# Shaping a nanobody against a UPF0250 protein

The starting design is a 122-residue nanobody modelled against the strands and one helix of UPF0250 protein HMPREF9465_00657, from Betaproteobacteria. All structures and binding effects here are computed, and none has been measured.

Target sequence: MNDNSKPQPDDLTPVMVFPMLNFPIKIMGLNQPEFPVAISELASGHFADFDKGTMTTALSKTGKYLALSIMVNAQSQEQLDNFYRALTAHPMVKVAL

Starting nanobody: QVQLQESGGGLVQAGGSLRLSCAAAGRTDVIDKWGWFRQAPGKEREFVGTMLFDPLGTYYADSVKGRFIISRDNAKNTVYLQMNSLKPEDTAVYYCAAAAEERDDDDEEFYWGQGTQVTVSS

Backbone model:
Amino acid sequence: MNDNSKPQPDDLTPVMVFPMLNFPIKIMGLNQPEFPVAISELASGHFADFDKGTMTTALSKTGKYLALSIMVNAQSQEQLDNFYRALTAHPMVKVAL
Amino acid sequence: QVQLQESGGGLVQAGGSLRLSCAAAGRTDVIDKWGWFRQAPGKEREFVGTMLFDPLGTYYADSVKGRFIISRDNAKNTVYLQMNSLKPEDTAVYYCAAAAEERDDDDEEFYWGQGTQVTVSS
């Protein structure tokens, strides 16, 4: 197989090493006042050292959506998995990345 | 601005493999996190996996762990989704997404590609 123009298995595919400090998560949902509060409380419940003051917010150009940026210190894959499951199941969350 | 373009979708038999590409153009230096999402007919868009730029790492949804692999080219402007051991449940439109590290009032928080169809027949 000739795949010189395609990436090989030796491309950057690193193994995650815990603890992962300042892991960035971006969350988008409808622009409503309870959305940042709900996400901040969810993050505090999953990460004992979560600092609510690190959350930033940005409106979409139309004002319809709110994008939240948070930083979390993930101690394990299980902790991070649990948080992403909670985010993707949360009714106010449209996108989490 | 950033423009994302997916390619590599198609029809494949169950158990087969496909590799999707997502090429970024424009201000690609502002991207700090890449992701793949998918949307099956009649369902909401579903998270598939993400590649974090710093620290460099990948994370996957439970439904694809061990089967899908995200990688990046050496130039850091194309991200791949290697999909192995495909199942009919993987049938969906696959979207590439990127989040910018830097923001101003006029920038989008998330950039999306147009989507590429993956169909897995039994």

Numbering runs sequentially along each chain, with no antibody scheme. The binder's K33 (CDR1), F37 (framework) and F110 (CDR3) gather around the target's last residue, L97. In CDR2, Y59 lies against target helix residues Q77, D81 and Y84, while E109 in CDR3 forms a salt bridge with target K26. Each design makes substitutions in the parent, the best binder so far.

Design 1. Is G35I with G57N a neutral change for binding? Result: No, it is predicted to be strongly detrimental. The parent's G35 grazes target L97, and its G57 grazes target P14 and M16. The variant cannot be placed reliably, perhaps because isoleucine needs room that glycine does not.

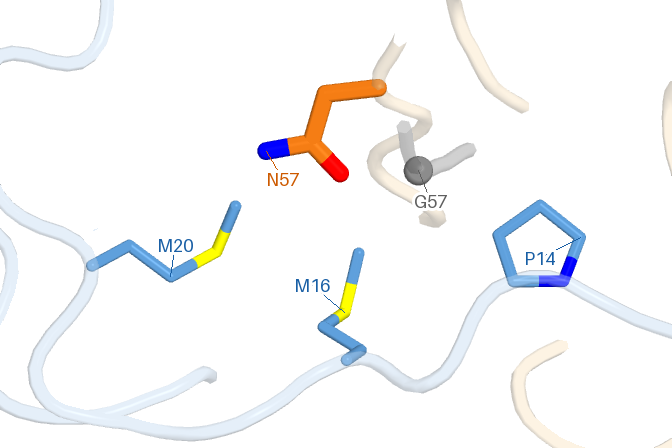
G57N near target P14, M16 and M20, with the old residue gray, the new one orange and the target's residues blue. Here and below, any dashes link polar atoms that lie close in one sampled model; the description keeps to bonds found in a majority of the models.

Design 2. Would G57L with D106G bind any differently from the parent? Result: Yes, it is predicted to bind more strongly, and both substitutions carry forward. Leucine brushes target P14, V15 and M20, while position 106 stays at the fringe of target K61. Binder D32 gains a salt bridge to target K26, though other contacts are lost. Neither substitution can be credited alone.

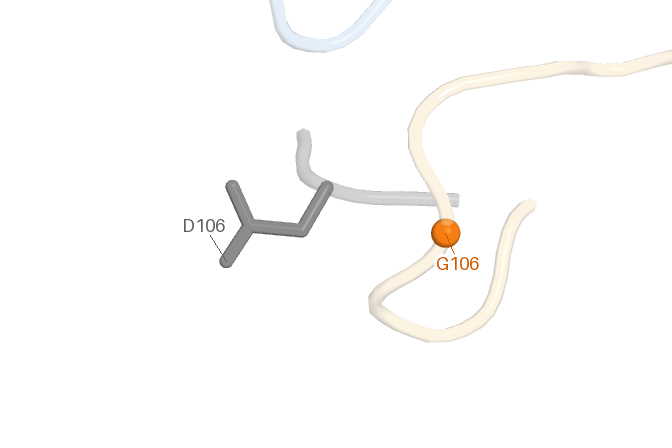
D106G, with the earlier binder overlaid on the new pose and no target residue near enough to draw.

Design 3. What happens to binding with T50N, L57G and G106R? Result: It is predicted to go down. Binder N50 gains a hydrogen bond to target Y84, but R106 finds no lasting partner. Removing the leucine also gives up its light contacts with the target loop, which may outweigh the new bond.

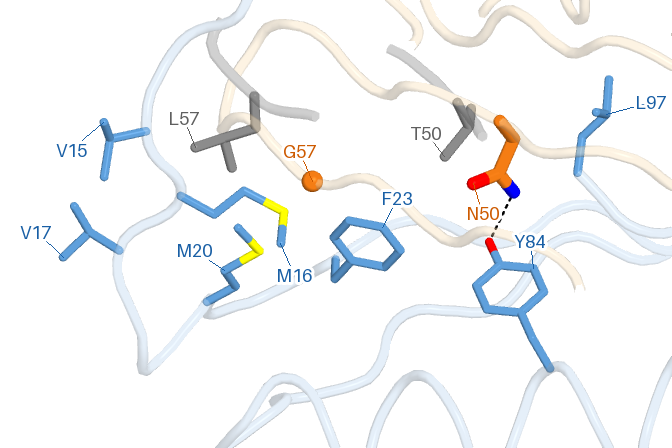
T50N and L57G among target M16, M20, F23, Y84 and L97.

Design 4. Is G35D with Y59N neutral for binding? Result: No, the predicted loss is large. The parent's tyrosine rests on target L80, D81 and Y84 and hydrogen-bonds to D81. In a shifted pose, the smaller asparagine meets target M16 and Q77 instead. Binder D35 also presses a charge against the target's hydrophobic L97, so either substitution could be costly.

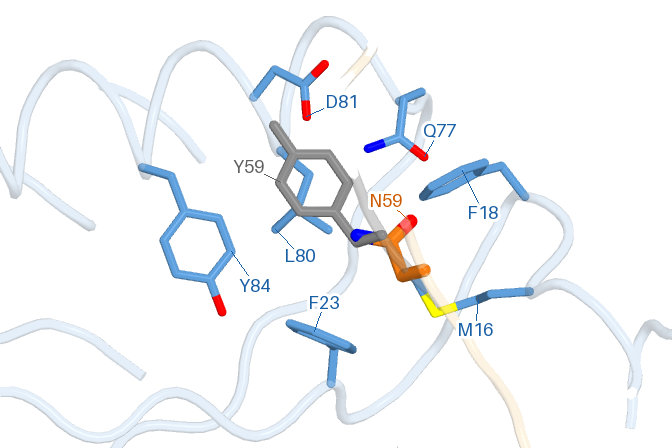
Y59N with target M16, Q77, L80, D81 and Y84.

Design 5. Would K33N with L56G change how the binder holds the target? Result: Yes, modelled binding is much weaker. Asparagine keeps the lysine's backbone bond to target L97 but loses hydrogen bonds to target P24 and Y84, plausibly for lack of reach. Glycine gives up the leucine's packing against target L12 and P14, and the binder moves.

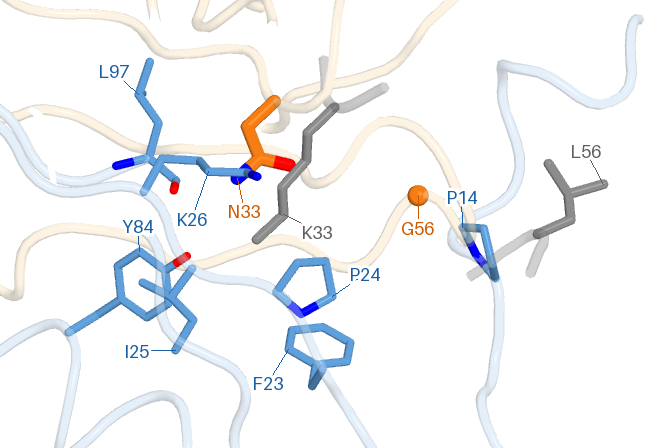
K33N and L56G with target P14, P24, Y84 and L97.

Design 6. What happens to binding in the T58I, F110D variant? Result: It is expected to stay about the same, so the parent remains. Aspartate abandons the phenylalanine's contacts with target K26, M28, V95 and L97, while binder position 58 moves from target P14 to T13. The pose shifts, and new contacts from binder Y59 and D62 may offset the lost packing.

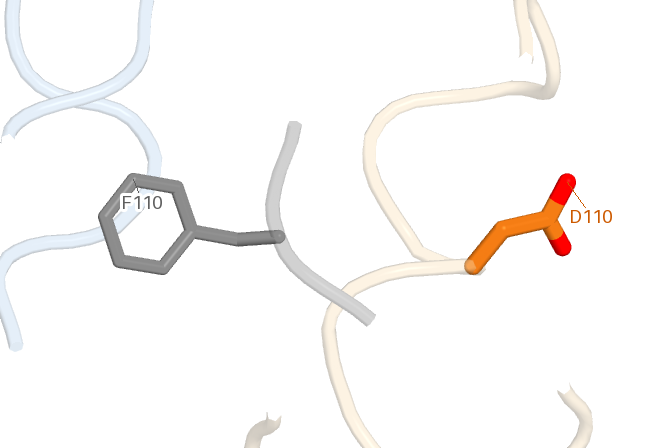
F110D, with the earlier binder overlaid on the new pose and no target residue within drawing range.

Design 7. Is G35I with Y59W a neutral change? Result: No, it is computed to be highly detrimental. No dependable pose emerges. Tryptophan is larger than the tyrosine fitted against the target helix and lacks its hydroxyl, but G35I also appears in design 1 and might be enough to explain the loss.

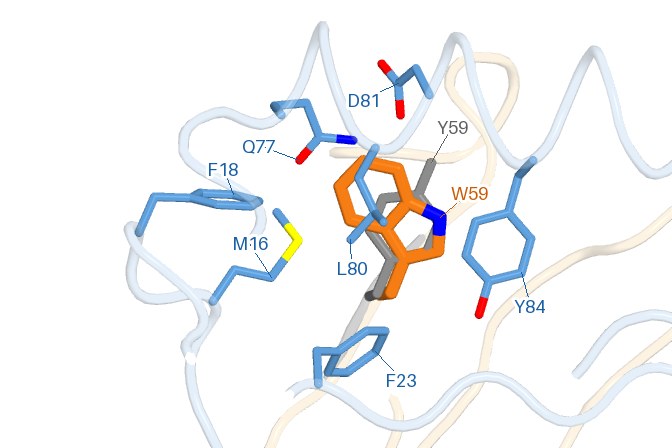
Y59W overlaid on the parent's pose, beside target L80, D81 and Y84.

Design 8. Would L52V with D107E bind differently from the parent? Result: Yes, predicted binding is stronger, and this becomes the parent. Valine preserves the contact with target P24. Glutamate, one carbon longer than aspartate, turns a glancing contact with target K61 into packing, and neighbouring binder E108 gains a salt bridge to target K26. Longer acidic side chains may suit this lysine-bearing surface.

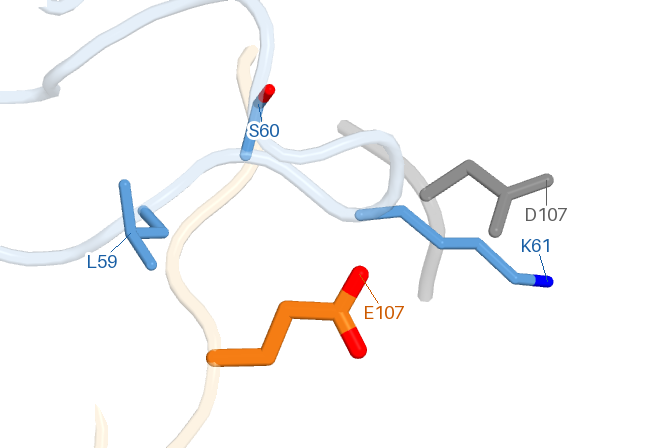
D107E beside target L59, S60 and K61, with the earlier binder overlaid on the new pose.

Design 9. What happens to binding with L56Q and E101L? Result: It is expected to fall. Polar glutamine loosens the leucine's hold on target P14, and binder L101 only skims target K26 and S69. The salt bridge from binder E108 to target K26 also disappears, and either loss could contribute.

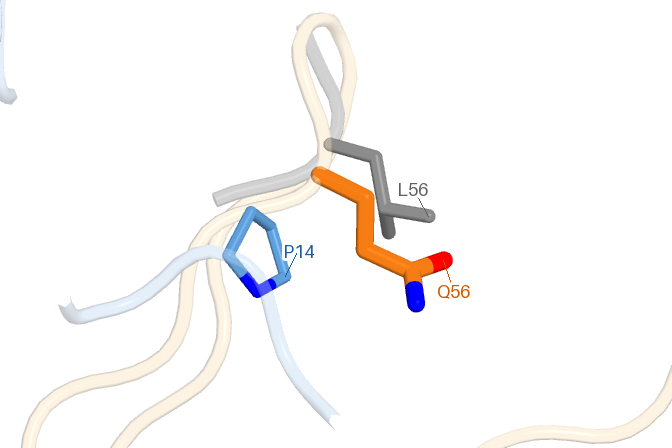
L56Q next to target P14.

Design 10. Are K33N, E109D and F110E neutral together? Result: No, they are predicted to be very harmful. In the parent, these positions hydrogen-bond to target P24, K61, Y84 and L97 and cover the hydrophobic patch around target M28 and V95. The variant has no trustworthy pose, so contacts cannot show which change matters most.

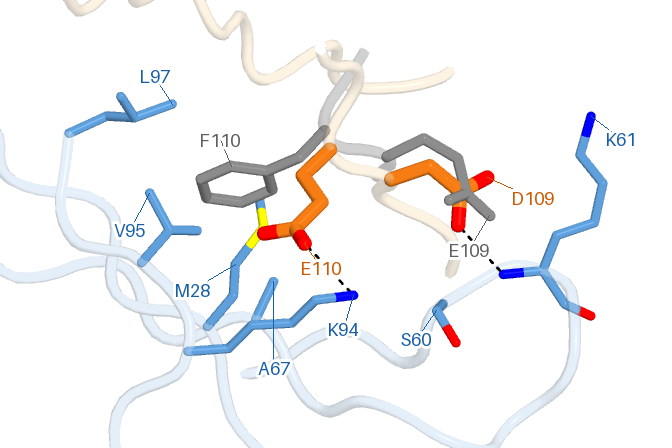
F110E and E109D with target M28, K61, V95 and L97.

Design 11. Would G35L with A99V alter binding? Result: Yes, it is predicted to be far weaker. The parent's G35 sits near target L97 and its A99 against target K26, but the variant finds no convincing placement. Every design that enlarges position 35 has fared badly, suggesting little space there.

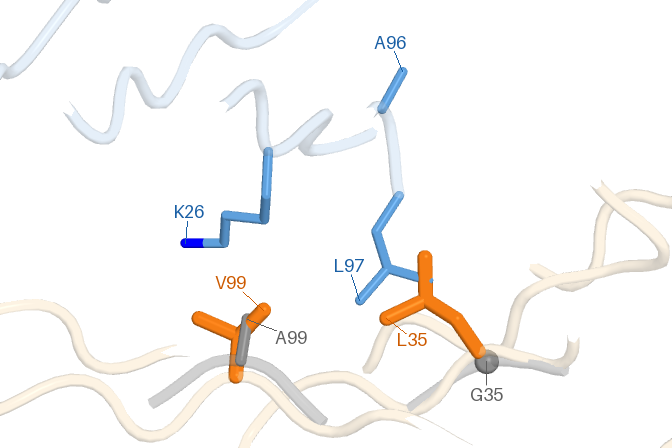
A99V and G35L overlaid on the parent's pose, near target K26, A96 and L97.

Design 12. What happens to binding with V52N, P55L and A99I? Result: It is predicted to rise sharply, and all three carry forward. Where alanine meets only target K26, isoleucine also reaches M28, V95 and L97. Binder N52 leaves target P24, which binder L55 now brushes. The pose shifts, bringing binder L57 onto target P24 and binder Y59 onto target F18, while binder K33 loses its bonds to target P24 and Y84. Filling the hydrophobic strand patch is a plausible cause, though A99I is not tested alone.

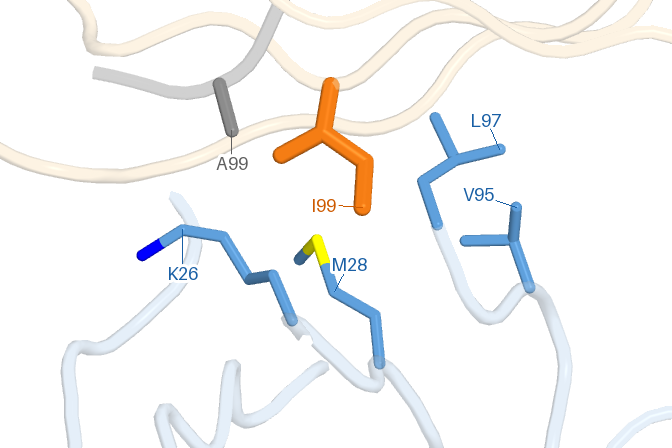
A99I with target K26, M28, V95 and L97.

Design 13. Is the combination of L55I, Y59W and I99L neutral? Result: No, computed binding is far worse, with no reliable pose. The parent's L55 only grazes target P24, but its Y59 nestles between the target's loop and helix, and its I99 covers the strand patch. These conservative-looking swaps may disturb a close fit of shapes.

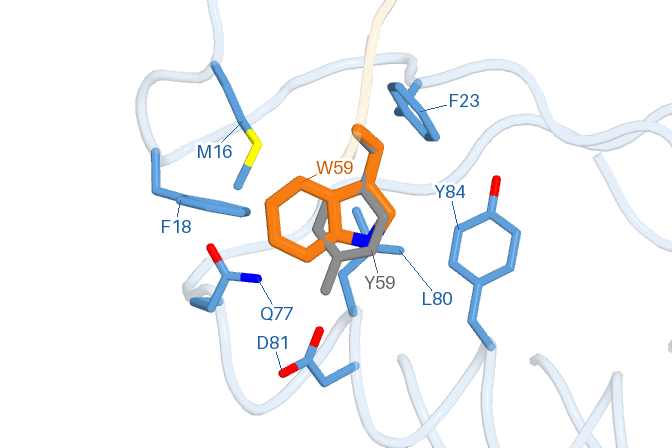
Y59W overlaid on the parent's pose, among target M16, F18, F23, Q77, D81 and Y84.

Design 14. Would T58I with A98F bind any differently? Result: Yes, it is modelled to bind more weakly. Isoleucine adds target V15 to the existing P14 contact, while phenylalanine, for all its size, still only skims target L97. Binder Y59 loses its contact with target F18 and its hydrogen bonds to target Q77, so the cost may be indirect.

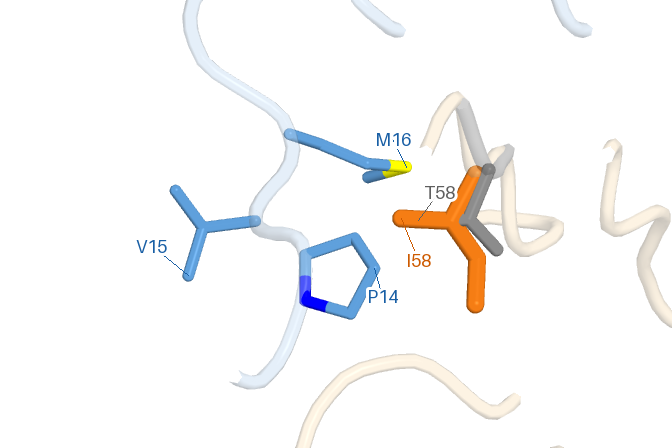
T58I beside target P14, V15 and M16.

Design 15. What happens to binding in the L56G, F110P variant? Result: It is predicted to drop steeply. Proline retains the phenylalanine's contacts with target M28, Y65 and K94 but loses V95, and glycine no longer brushes target P14 and V15. Binder Y59 also loses part of its grip. Rigid proline and flexible glycine may both be reshaping their loops.

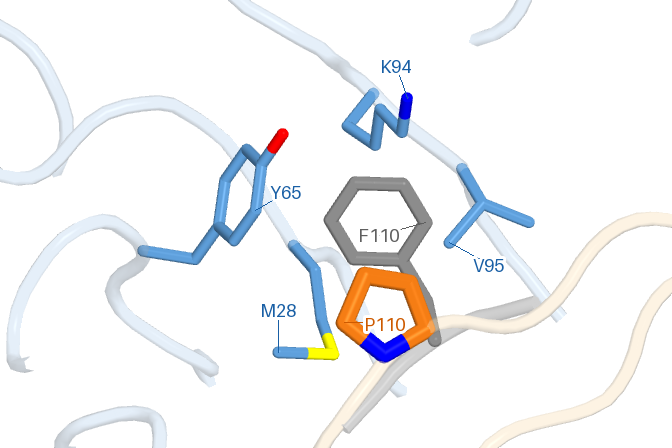
F110P with target M28, Y65, K94 and V95.

Design 16. Is T50D with L57F neutral for binding? Result: Yes, it is predicted to be roughly neutral, and the parent stays. Aspartate keeps the contact with target L97 and adds a hydrogen bond to Y84, while phenylalanine extends from target P24 to F23. The cost of stripping water from aspartate may cancel these gains.

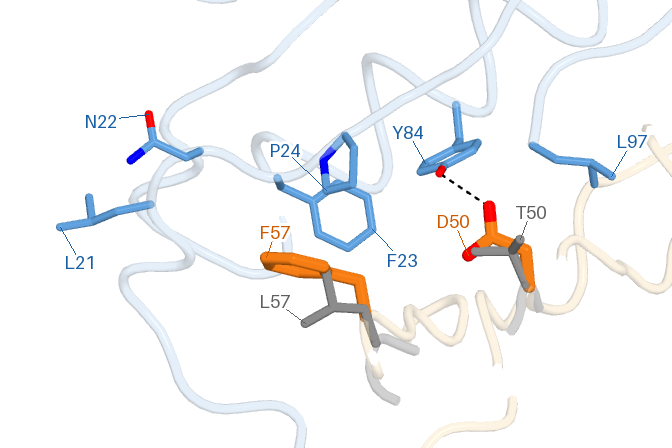
L57F and T50D with target F23, P24, Y84 and L97.

Design 17. Would K33S with L56M bind differently from the parent? Result: No, expected binding is essentially unchanged, and neither is kept. Serine gives up the lysine's hydrogen bond to target L97, while methionine trades faint contacts at target P14 and V15 for packing on P9. The changes may balance, or the lysine may matter little in this pose.

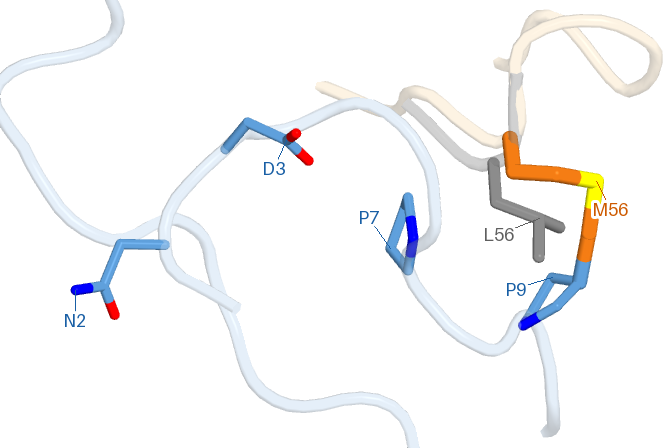
L56M near target N2, D3, P7 and P9.

Design 18. What happens to binding with T50I, Y59I and A98M? Result: It is predicted to fall a long way. Binder I50 adds contact with target Y84, and M98 remains marginal to target L97. In the shifted pose, binder I59 still meets target L80, D81 and Y84, but lacks the tyrosine's hydrogen bonds and its reach to target M16, F18, F23 and Q77. That seems the likeliest cost.

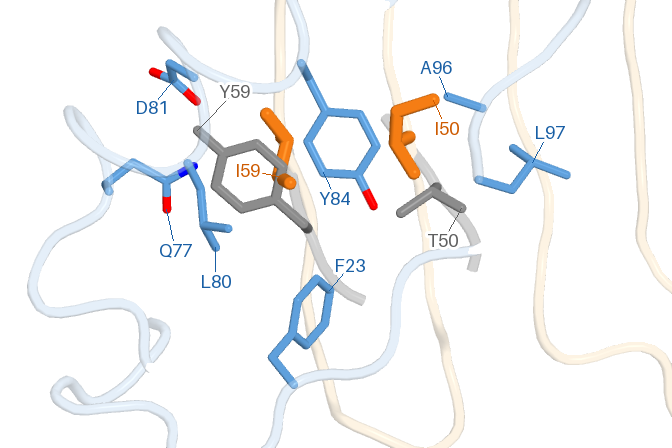
Y59I and T50I with target F23, Q77, L80, D81, Y84 and L97.

The best binder overall is design 12, predicted to bind far better than the start. It carries L52N (by way of valine), P55L, G57L, A99I, D106G and D107E.

Final nanobody: QVQLQESGGGLVQAGGSLRLSCAAAGRTDVIDKWGWFRQAPGKEREFVGTMNFDLLLTYYADSVKGRFIISRDNAKNTVYLQMNSLKPEDTAVYYCAAIAEERDDGEEEFYWGQGTQVTVSS

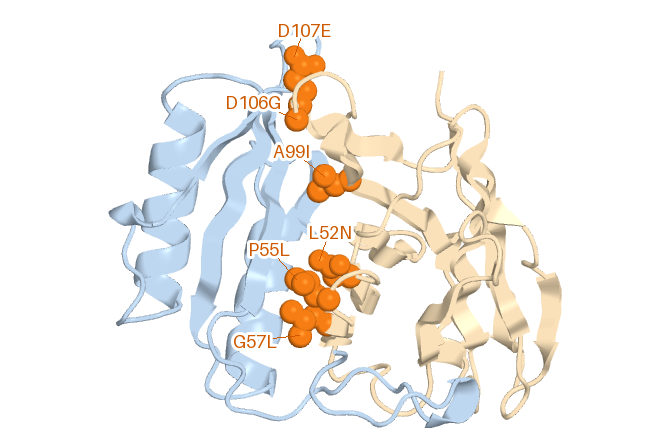
The whole final complex, with the target pale blue, the binder pale orange and side chains that differ from the start as orange spheres.

What does this target want from a binder? Substitutions always come in groups here, so preferences at single positions are inferences. The predictions favor tyrosine at binder position 59, where it packs among target M16, F18, F23, L80 and Y84 and hydrogen-bonds to Q77 and D81. They favor isoleucine at binder position 99, covering target K26, M28, V95 and L97, with the binder's aromatic F37, F110 and W112 around that patch. Glutamates at binder positions 107 to 109 suit target K26 and K61, and nonpolar side chains at binder positions 55 to 57 suit the surface around target P14 and P24.

The predictions argue against enlarging binder G35, replacing Y59, adding bulk at 98, or putting glycine at 56 or proline at 110. Binder K33 and F110 are more negotiable than their contacts suggest, since each is replaced once without a net predicted loss. Extra contacts alone do not ensure better modelled binding, especially when they loosen Y59.